# An antibody Fv against a Serratia phage tail assembly protein

The target is a phage tail assembly protein from Serratia.

Target sequence: MSYPANTKEIKFYSPLTLENGSQLTSVLMREPLVRDRIEFSRMKGNDLENEVAMIANLCNMNVADVERLTSADFSQLEDMFNDFLLPPDKREKSTSSEG

Starting Fv, numbered sequentially along each chain: VH: QVQLQQSDAELVKPGASVKISCKASGYDFTDDSMHWAKQKPEQGLEWIGYIFPHSDTIKYNEKFKGKATLTADKSSSTAYMQLNSLTSEDSAVYFCKRGRNGHWGQGTTLTVSS VL: DIQMTQSPASLSVSVGETVTITCRASENILVTLAWYQQKQGKSPQLLVYAADILADGVPSRFSGSGSGTQYSLKINSLQSEDFGSYYCQHLFQPPFTFGGGTRLEIK

Here is the predicted structure of the unmutated complex.
Amino acid sequence: MSYPANTKEIKFYSPLTLENGSQLTSVLMREPLVRDRIEFSRMKGNDLENEVAMIANLCNMNVADVERLTSADFSQLEDMFNDFLLPPDKREKSTSSEG
Amino acid sequence: QVQLQQSDAELVKPGASVKISCKASGYDFTDDSMHWAKQKPEQGLEWIGYIFPHSDTIKYNEKFKGKATLTADKSSSTAYMQLNSLTSEDSAVYFCKRGRNGHWGQGTTLTVSS
Amino acid sequence: DIQMTQSPASLSVSVGETVTITCRASENILVTLAWYQQKQGKSPQLLVYAADILADGVPSRFSGSGSGTQYSLKINSLQSEDFGSYYCQHLFQPPFTFGGGTRLEIK
């Protein structure tokens, strides 16, 4: 699948060990689209549950795996999501490699 | 069994400040944002802002920046709204509300009278 | 800011009638619309979110609809406990403004 949408990489401080034993050291987050906003507006959970589900979708992760991230790594994902909501010329995270 | 218990009605003089509390129970306080709204009988409801205790995110309606200050105390599961430099225009019922789709507190009536 | 124009401002109806209340947004709000009921002297209570999803415990005689800039709340077969005020609110982007309200009165 090919999109013109932007993506940004987030490197975890604490790599996540997946169920198959492999380690996930980073993820790509895609820029939210209008359809993502519509889908998230329909979620029944509390704000945190909905945020976790939304981030999991944007990062192509299972919700259960997002729930196993450290708070510091989850905060990185939250920060990237919020940065994407700004117009491109006002984003503090203009590239994934600026760390 | 979700409950948002707001502090009692206040009668104050112009120029004073007031701090309205909203104590949450029946859910994990940090998992939802806390919104605040103002209701005057003839002007309807106005959204003031929210605080999301999980990430310490705060958003204000620009109309209320400088007037309202939102805080939260995670250890007591209590959100606060301080209103400064009160005038008669601040007389209203103020509500807290859990998250985007949640319960409302019972309201706190503020009367600013000279 | 997105303005919410709610109509009618008031409505006098009898038990058993069907009522429709509308909200128009000044911009597309992508179905991020909630409806609240407020009985006199009480706090608002959520009826509908995401334009058409009924909140838990809300009777099925209530329904929401709409998209884009046009939204409606319908109450089929009005009951005596349904009288009070109704408000819409968008949740698209701050500030999350409310409609002006609709007072629903018994005829």

All structures and outcomes here come from computation, and none has been measured by experiment.

## The heavy-chain loops around target D47 and L48

The first trial, heavy F52→L, gives a large predicted loss in binding against the starting design. The phenylalanine, in CDR-H2, lies against target D47 and L48, whereas the leucine variant cannot be placed on the target with confidence. The broad ring may supply a surface that a smaller, branched side chain cannot.

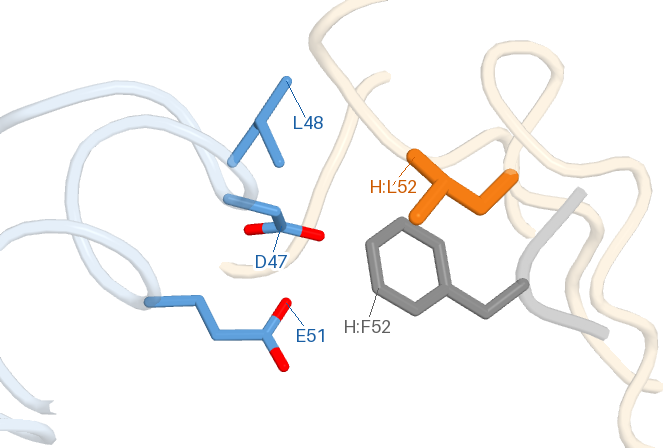
Heavy F52→L beside target D47, L48 and E51, with the old side chain in gray, the new one in orange and target residues in blue. Dashes in these pictures mark polar contacts in a single prediction; some don't hold up in repeat predictions, and the text doesn't count them.

After heavy R100→P in CDR-H3, the binder is predicted to bind far more loosely. The arginine only grazes target D47, and the variant has no reliable bound arrangement, so contacts explain little. Proline restricts the backbone and lacks an amide hydrogen, either of which could upset the loop.

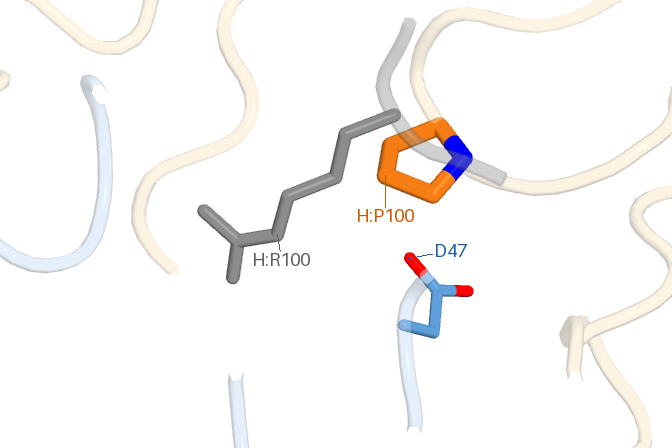
Heavy R100→P beside target D47.

With heavy D31→F, the modelled complex is much looser than that of the starting design. This CDR-H1 aspartate rests against target L48, and their backbones share a hydrogen bond. Phenylalanine could in principle keep that bond, but no dependable complex emerges. The loop may need a small, polar residue here.

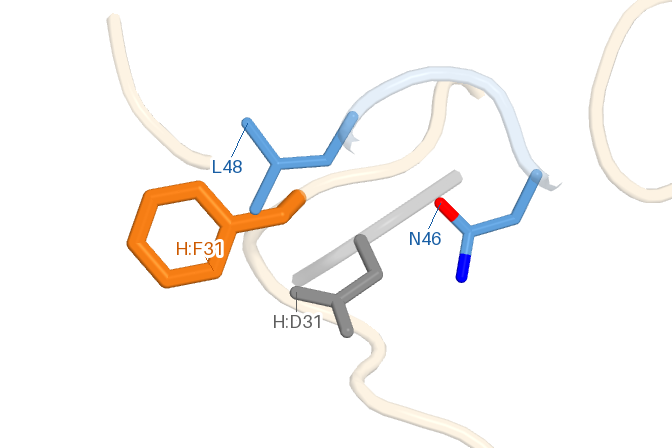
Heavy D31→F near target N46 and L48, with the variant superimposed on the earlier design's pose.

The heavy D31→L + light Y49→F variant has a far lower predicted affinity. It replaces the aspartate beside target L48 and removes the hydroxyl from a framework tyrosine that skims target S41 through K44. Its placement on the target is uncertain, and the effects of the mutations cannot be separated.

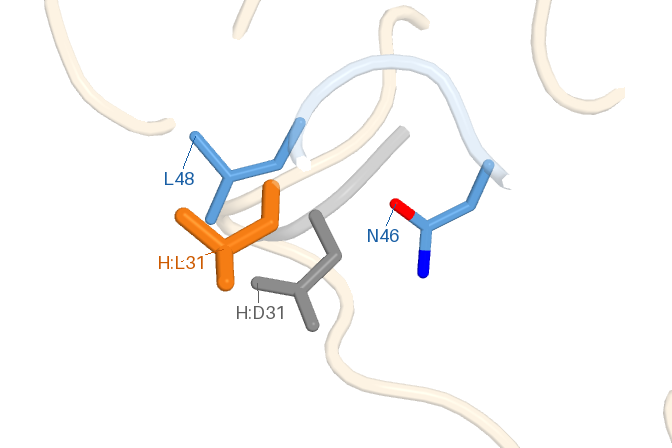
Heavy D31→L near target N46 and L48, overlaid on the earlier design's pose.

The computed outcome for heavy F52→V + light V31→D is a large loss. The first mutation removes the ring lying against target D47 and L48, and the second puts a charge where CDR-L1 meets the nonpolar target I38. Either could be costly, but there is no trustworthy complex to inspect. The starting sequence remains the working design.

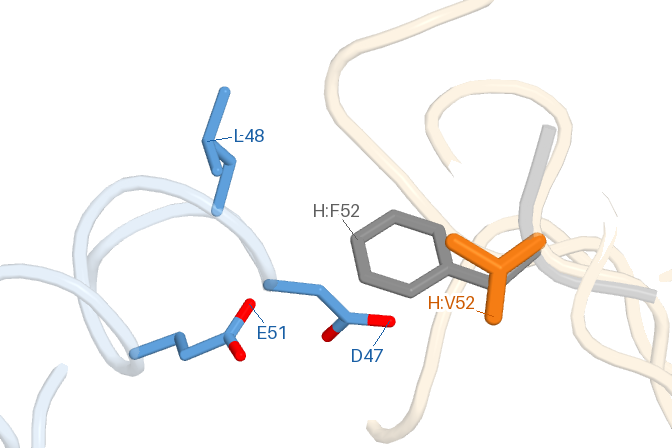
Heavy F52→V with target D47, L48 and E51.

After heavy H54→F, the binder is expected to bind more tightly. The CDR-H2 histidine touches target L48, and phenylalanine keeps that contact while also reaching target F74. A wholly nonpolar ring plausibly suits this leucine and phenylalanine patch better than a polar imidazole does. The mutation enters the working design.

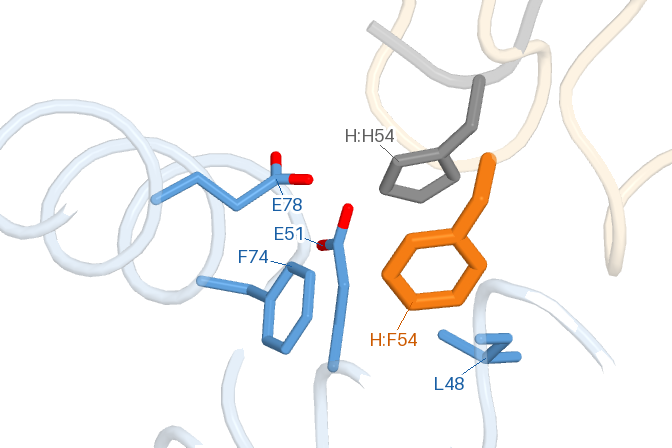
Heavy H54→F among target L48, E51, F74 and E78.

## Both chains along target I38 to D47

With light V31→I, the modelled complex is about as tight as that of the working design. Isoleucine keeps the contact with target I38 and extends to target R42. Elsewhere, heavy T57 gains a hydrogen bond to target S75, light A50 meets target S41, and light Q93 meets target L85. These added contacts bring no clear benefit, so the working design keeps valine.

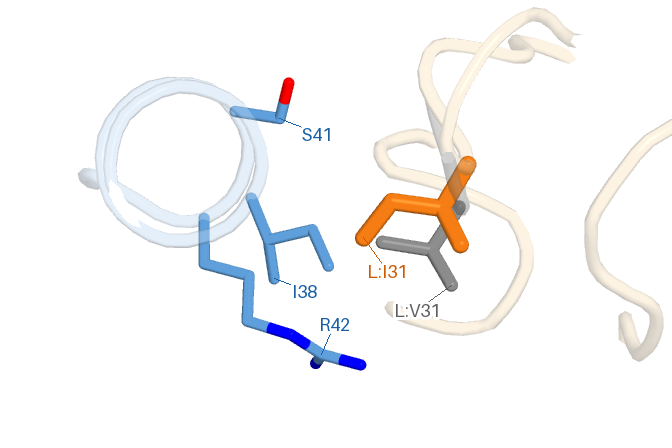
Light V31→I beside target I38, S41 and R42.

The predicted affinity of the heavy R100→N + light I53→F variant is lower. In the working design heavy R100 leans on target F40, while asparagine gives this up and bonds through its backbone to target D47. In CDR-L2, the phenylalanine retains target R42 and adds target K44. The new contacts may not repay the loss of the long arginine, though either mutation could be responsible.

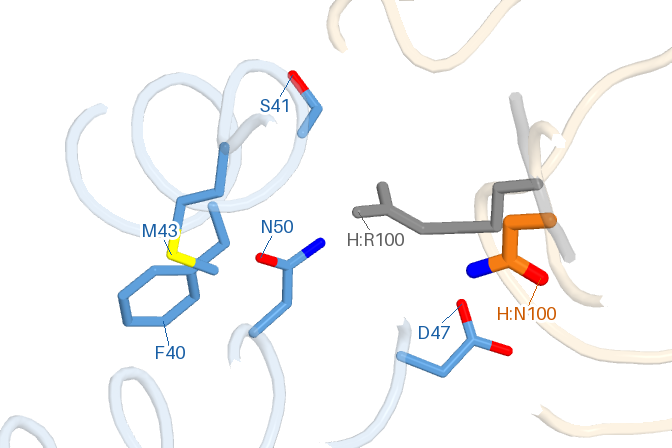
Heavy R100→N with target F40, S41, M43, D47 and N50.

For heavy F52→Y + heavy R100→V, the predicted outcome is a large loss. Beforehand, heavy F52 contacts target D47, L48 and E51, and heavy R100 contacts target F40. Afterward no convincing binding mode is found, leaving open whether the added hydroxyl, the short branched valine or both are at fault. The working design is unchanged.

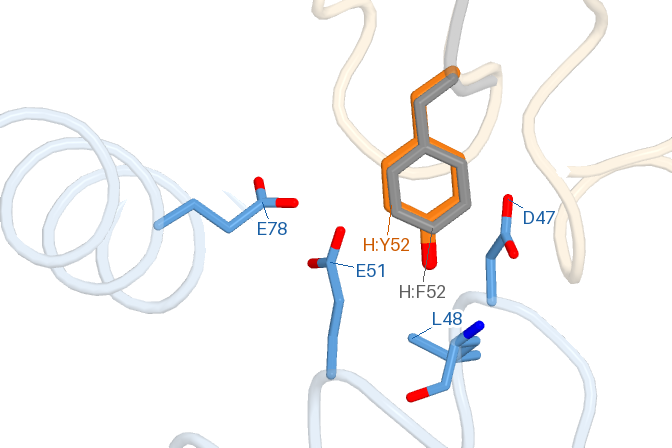
Heavy F52→Y, superimposed on the earlier design's pose, with target D47, L48, E51 and E78.

After light V31→I + light T32→D, the binder is predicted to bind more tightly. Isoleucine again spans target I38 and R42, and aspartate settles against target S41, which threonine only brushes. Heavy S55 and T57 also gain contact with target S75 and E78, respectively.

Since the isoleucine alone makes little difference, the gain seems to need the aspartate, by itself or with its neighbor. An acid may suit a target helix bearing R37 and R42, although it forms no salt bridge in the model. Both mutations are carried forward.

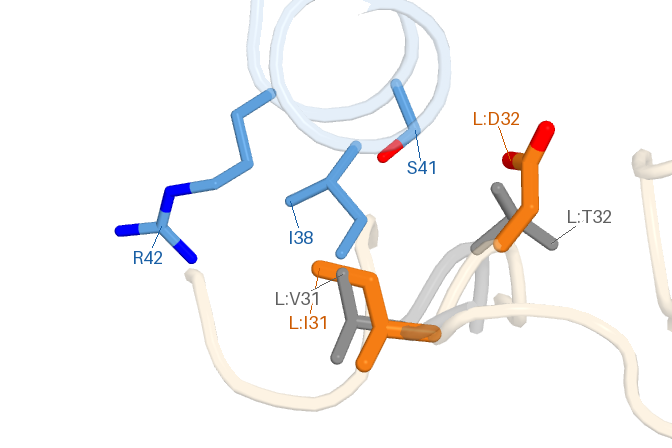
Light V31→I + light T32→D beside target I38, S41 and R42.

## CDR-L3 at target R37, with CDR-L1 and CDR-H2

The complex bearing light D32→S + light F92→Y is computed to be looser than that of the new working design. Tyrosine preserves the packing and backbone hydrogen bond with target R37 and adds a side-chain hydrogen bond to it. Serine, however, scarcely reaches target S41, and heavy T57 no longer rests against target E78. The result fits a useful role for light D32, without clearing the tyrosine.

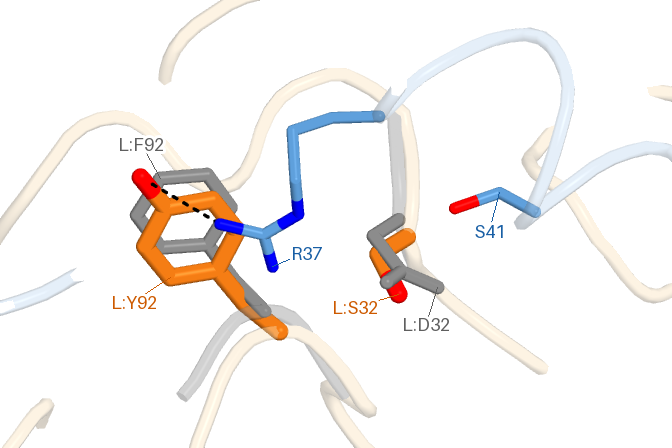
Light F92→Y + light D32→S with target R37 and S41.

The heavy F54→Q + light F92→M variant shows a much lower predicted affinity. Methionine keeps the same kinds of contact with target R37. Glutamine still touches target L48 but loses target F74, while heavy F52 and T57 lose their packing with target E51 and E78, respectively. A polar amide on the nonpolar patch is a plausible cause, though it is not tested alone.

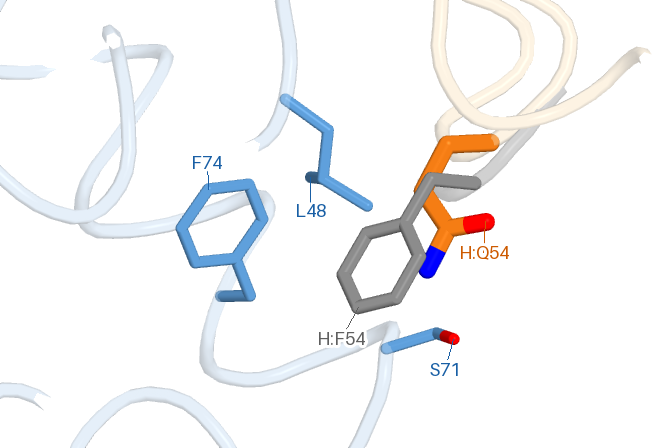
Heavy F54→Q near target L48, S71 and F74.

Compared with the working design, heavy F52→Y + light F92→L is a predicted loss. Leucine maintains the contacts with target R37. Tyrosine stays against target D47 and hydrogen bonds to target E51, but gives up the ring's packing with target L48, E51 and E78.

Heavy D31 gains a backbone bond with target D47, yet heavy S55 parts from target S75, and heavy T57 loses both its packing and its hydrogen bond with target E78. New polar bonds seem a poor exchange for a closely seated CDR-H2, though the leucine may also contribute.

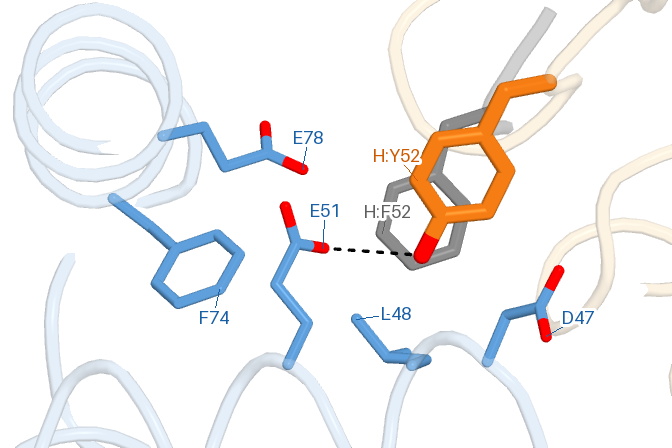
Heavy F52→Y among target D47, L48, E51, F74 and E78.

## The heavy chain at target N46, L48 and F74

After heavy D31→P, the binder is expected to bind more loosely. Proline keeps the contact and backbone hydrogen bond with target L48 and adds target N46. However, packing is lost between heavy D32 and target D47, heavy F52 and target E51, and heavy S55 and target S75. The rigid residue may fit locally while shifting its neighbors.

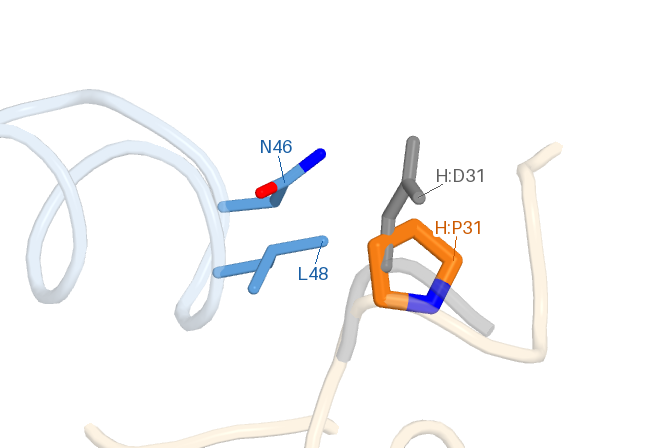
Heavy D31→P beside target N46 and L48.

With heavy R98→K + heavy R100→S, the modelled complex is looser. Heavy R98 has a glancing contact with target N46, and lysine makes no lasting one. Serine only grazes target D47, whereas heavy R100 bonds to it through the backbone and lies against target F40. Heavy T57 also loses its packing with target E78. A salt bridge gained between light D56 and target K44 apparently does not offset these losses.

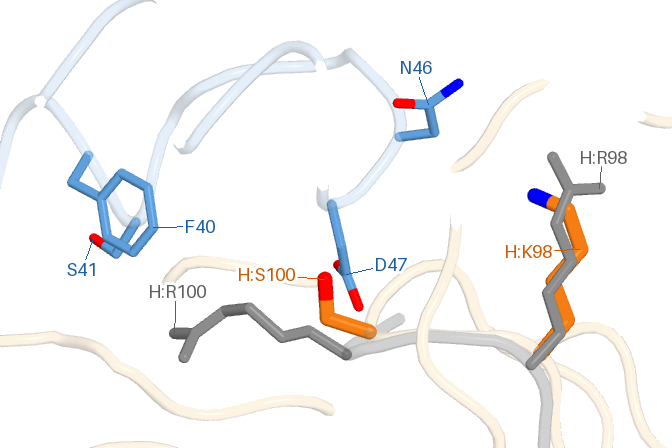
Heavy R100→S + heavy R98→K with target F40, S41, N46 and D47.

The computed affinity of the heavy F54→L + light I31→V variant is lower. Leucine still reaches target L48 and F74, but valine keeps target I38 without target R42, and heavy F52 loses target D47. Leucine may cover the patch less fully than a ring, or isoleucine may matter once light D32 is present. The working design keeps heavy F54 and light I31.

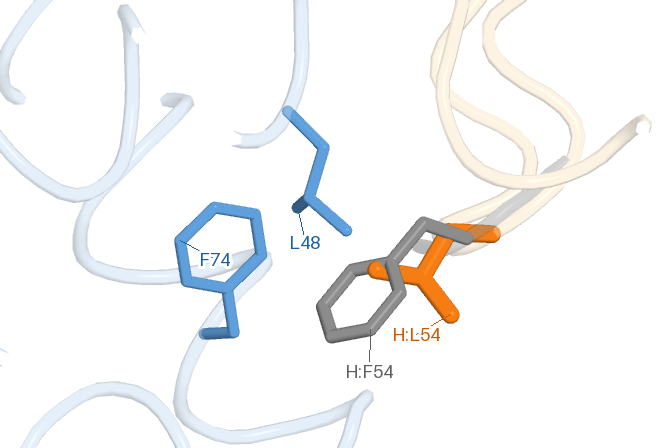
Heavy F54→L beside target L48 and F74.

## The rim at target L85 to K90

The predicted outcome for heavy D28→T + light Q93→Y is a gain. Neither residue at heavy 28 holds a contact with the target. In CDR-L3, glutamine only skirts target L85, L86 and P87, whereas tyrosine lies against the latter two, and light D1 gains a salt bridge to target K90. An aromatic face on leucine and proline is the more visible explanation, but an indirect effect of heavy T28 cannot be excluded. Both mutations are kept.

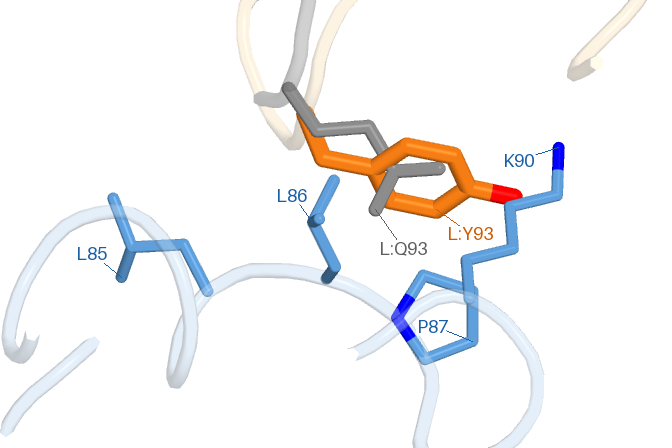
Light Q93→Y with target L85, L86, P87 and K90.

## The interface as a whole

The best design carries heavy D28→T + heavy H54→F + light V31→I + light T32→D + light Q93→Y. It is predicted to bind far better than the starting design, and its interface is modelled with confidence.

Final sequence: VH: QVQLQQSDAELVKPGASVKISCKASGYTFTDDSMHWAKQKPEQGLEWIGYIFPFSDTIKYNEKFKGKATLTADKSSSTAYMQLNSLTSEDSAVYFCKRGRNGHWGQGTTLTVSS VL: DIQMTQSPASLSVSVGETVTITCRASENILIDLAWYQQKQGKSPQLLVYAADILADGVPSRFSGSGSGTQYSLKINSLQSEDFGSYYCQHLFYPPFTFGGGTRLEIK

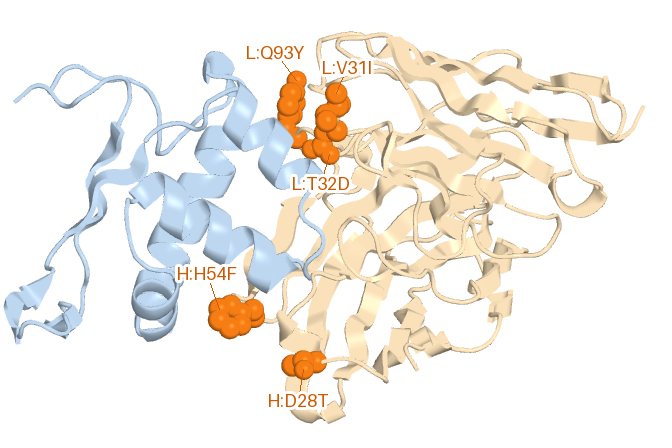
The whole final complex, with the target in pale blue, the binder in pale orange and side chains that differ from the start as orange spheres.

The predictions favor a heavy chain that holds target D47 and L48 with hydrogen bonds from heavy D31, D32, S33 and R100, many involving backbone atoms. Beside these, they favor phenylalanine at heavy 52 and 54, the latter covering target L48 and F74. The small hydroxyl side chains of heavy S55 and T57 bond to target E78.

On the light chain, the favored design sets nonpolar L30, I31, A50, I53 and F92 along the target helix from V34 to R42. It places acids at light 32, against target S41, and at light 52, paired with target R42. Light Y93 lays an aromatic ring on target L86 and P87, and light D1 pairs with target K90.

The predictions disfavor nonpolar residues or proline at heavy 31, and every variant that replaces heavy F52, heavy F54, heavy R100 or light F92 fares worse, although many carry a second mutation. They also caution against trading established packing for a new hydrogen bond or salt bridge, since several variants gain such a bond, lose contact elsewhere and are predicted to bind more weakly.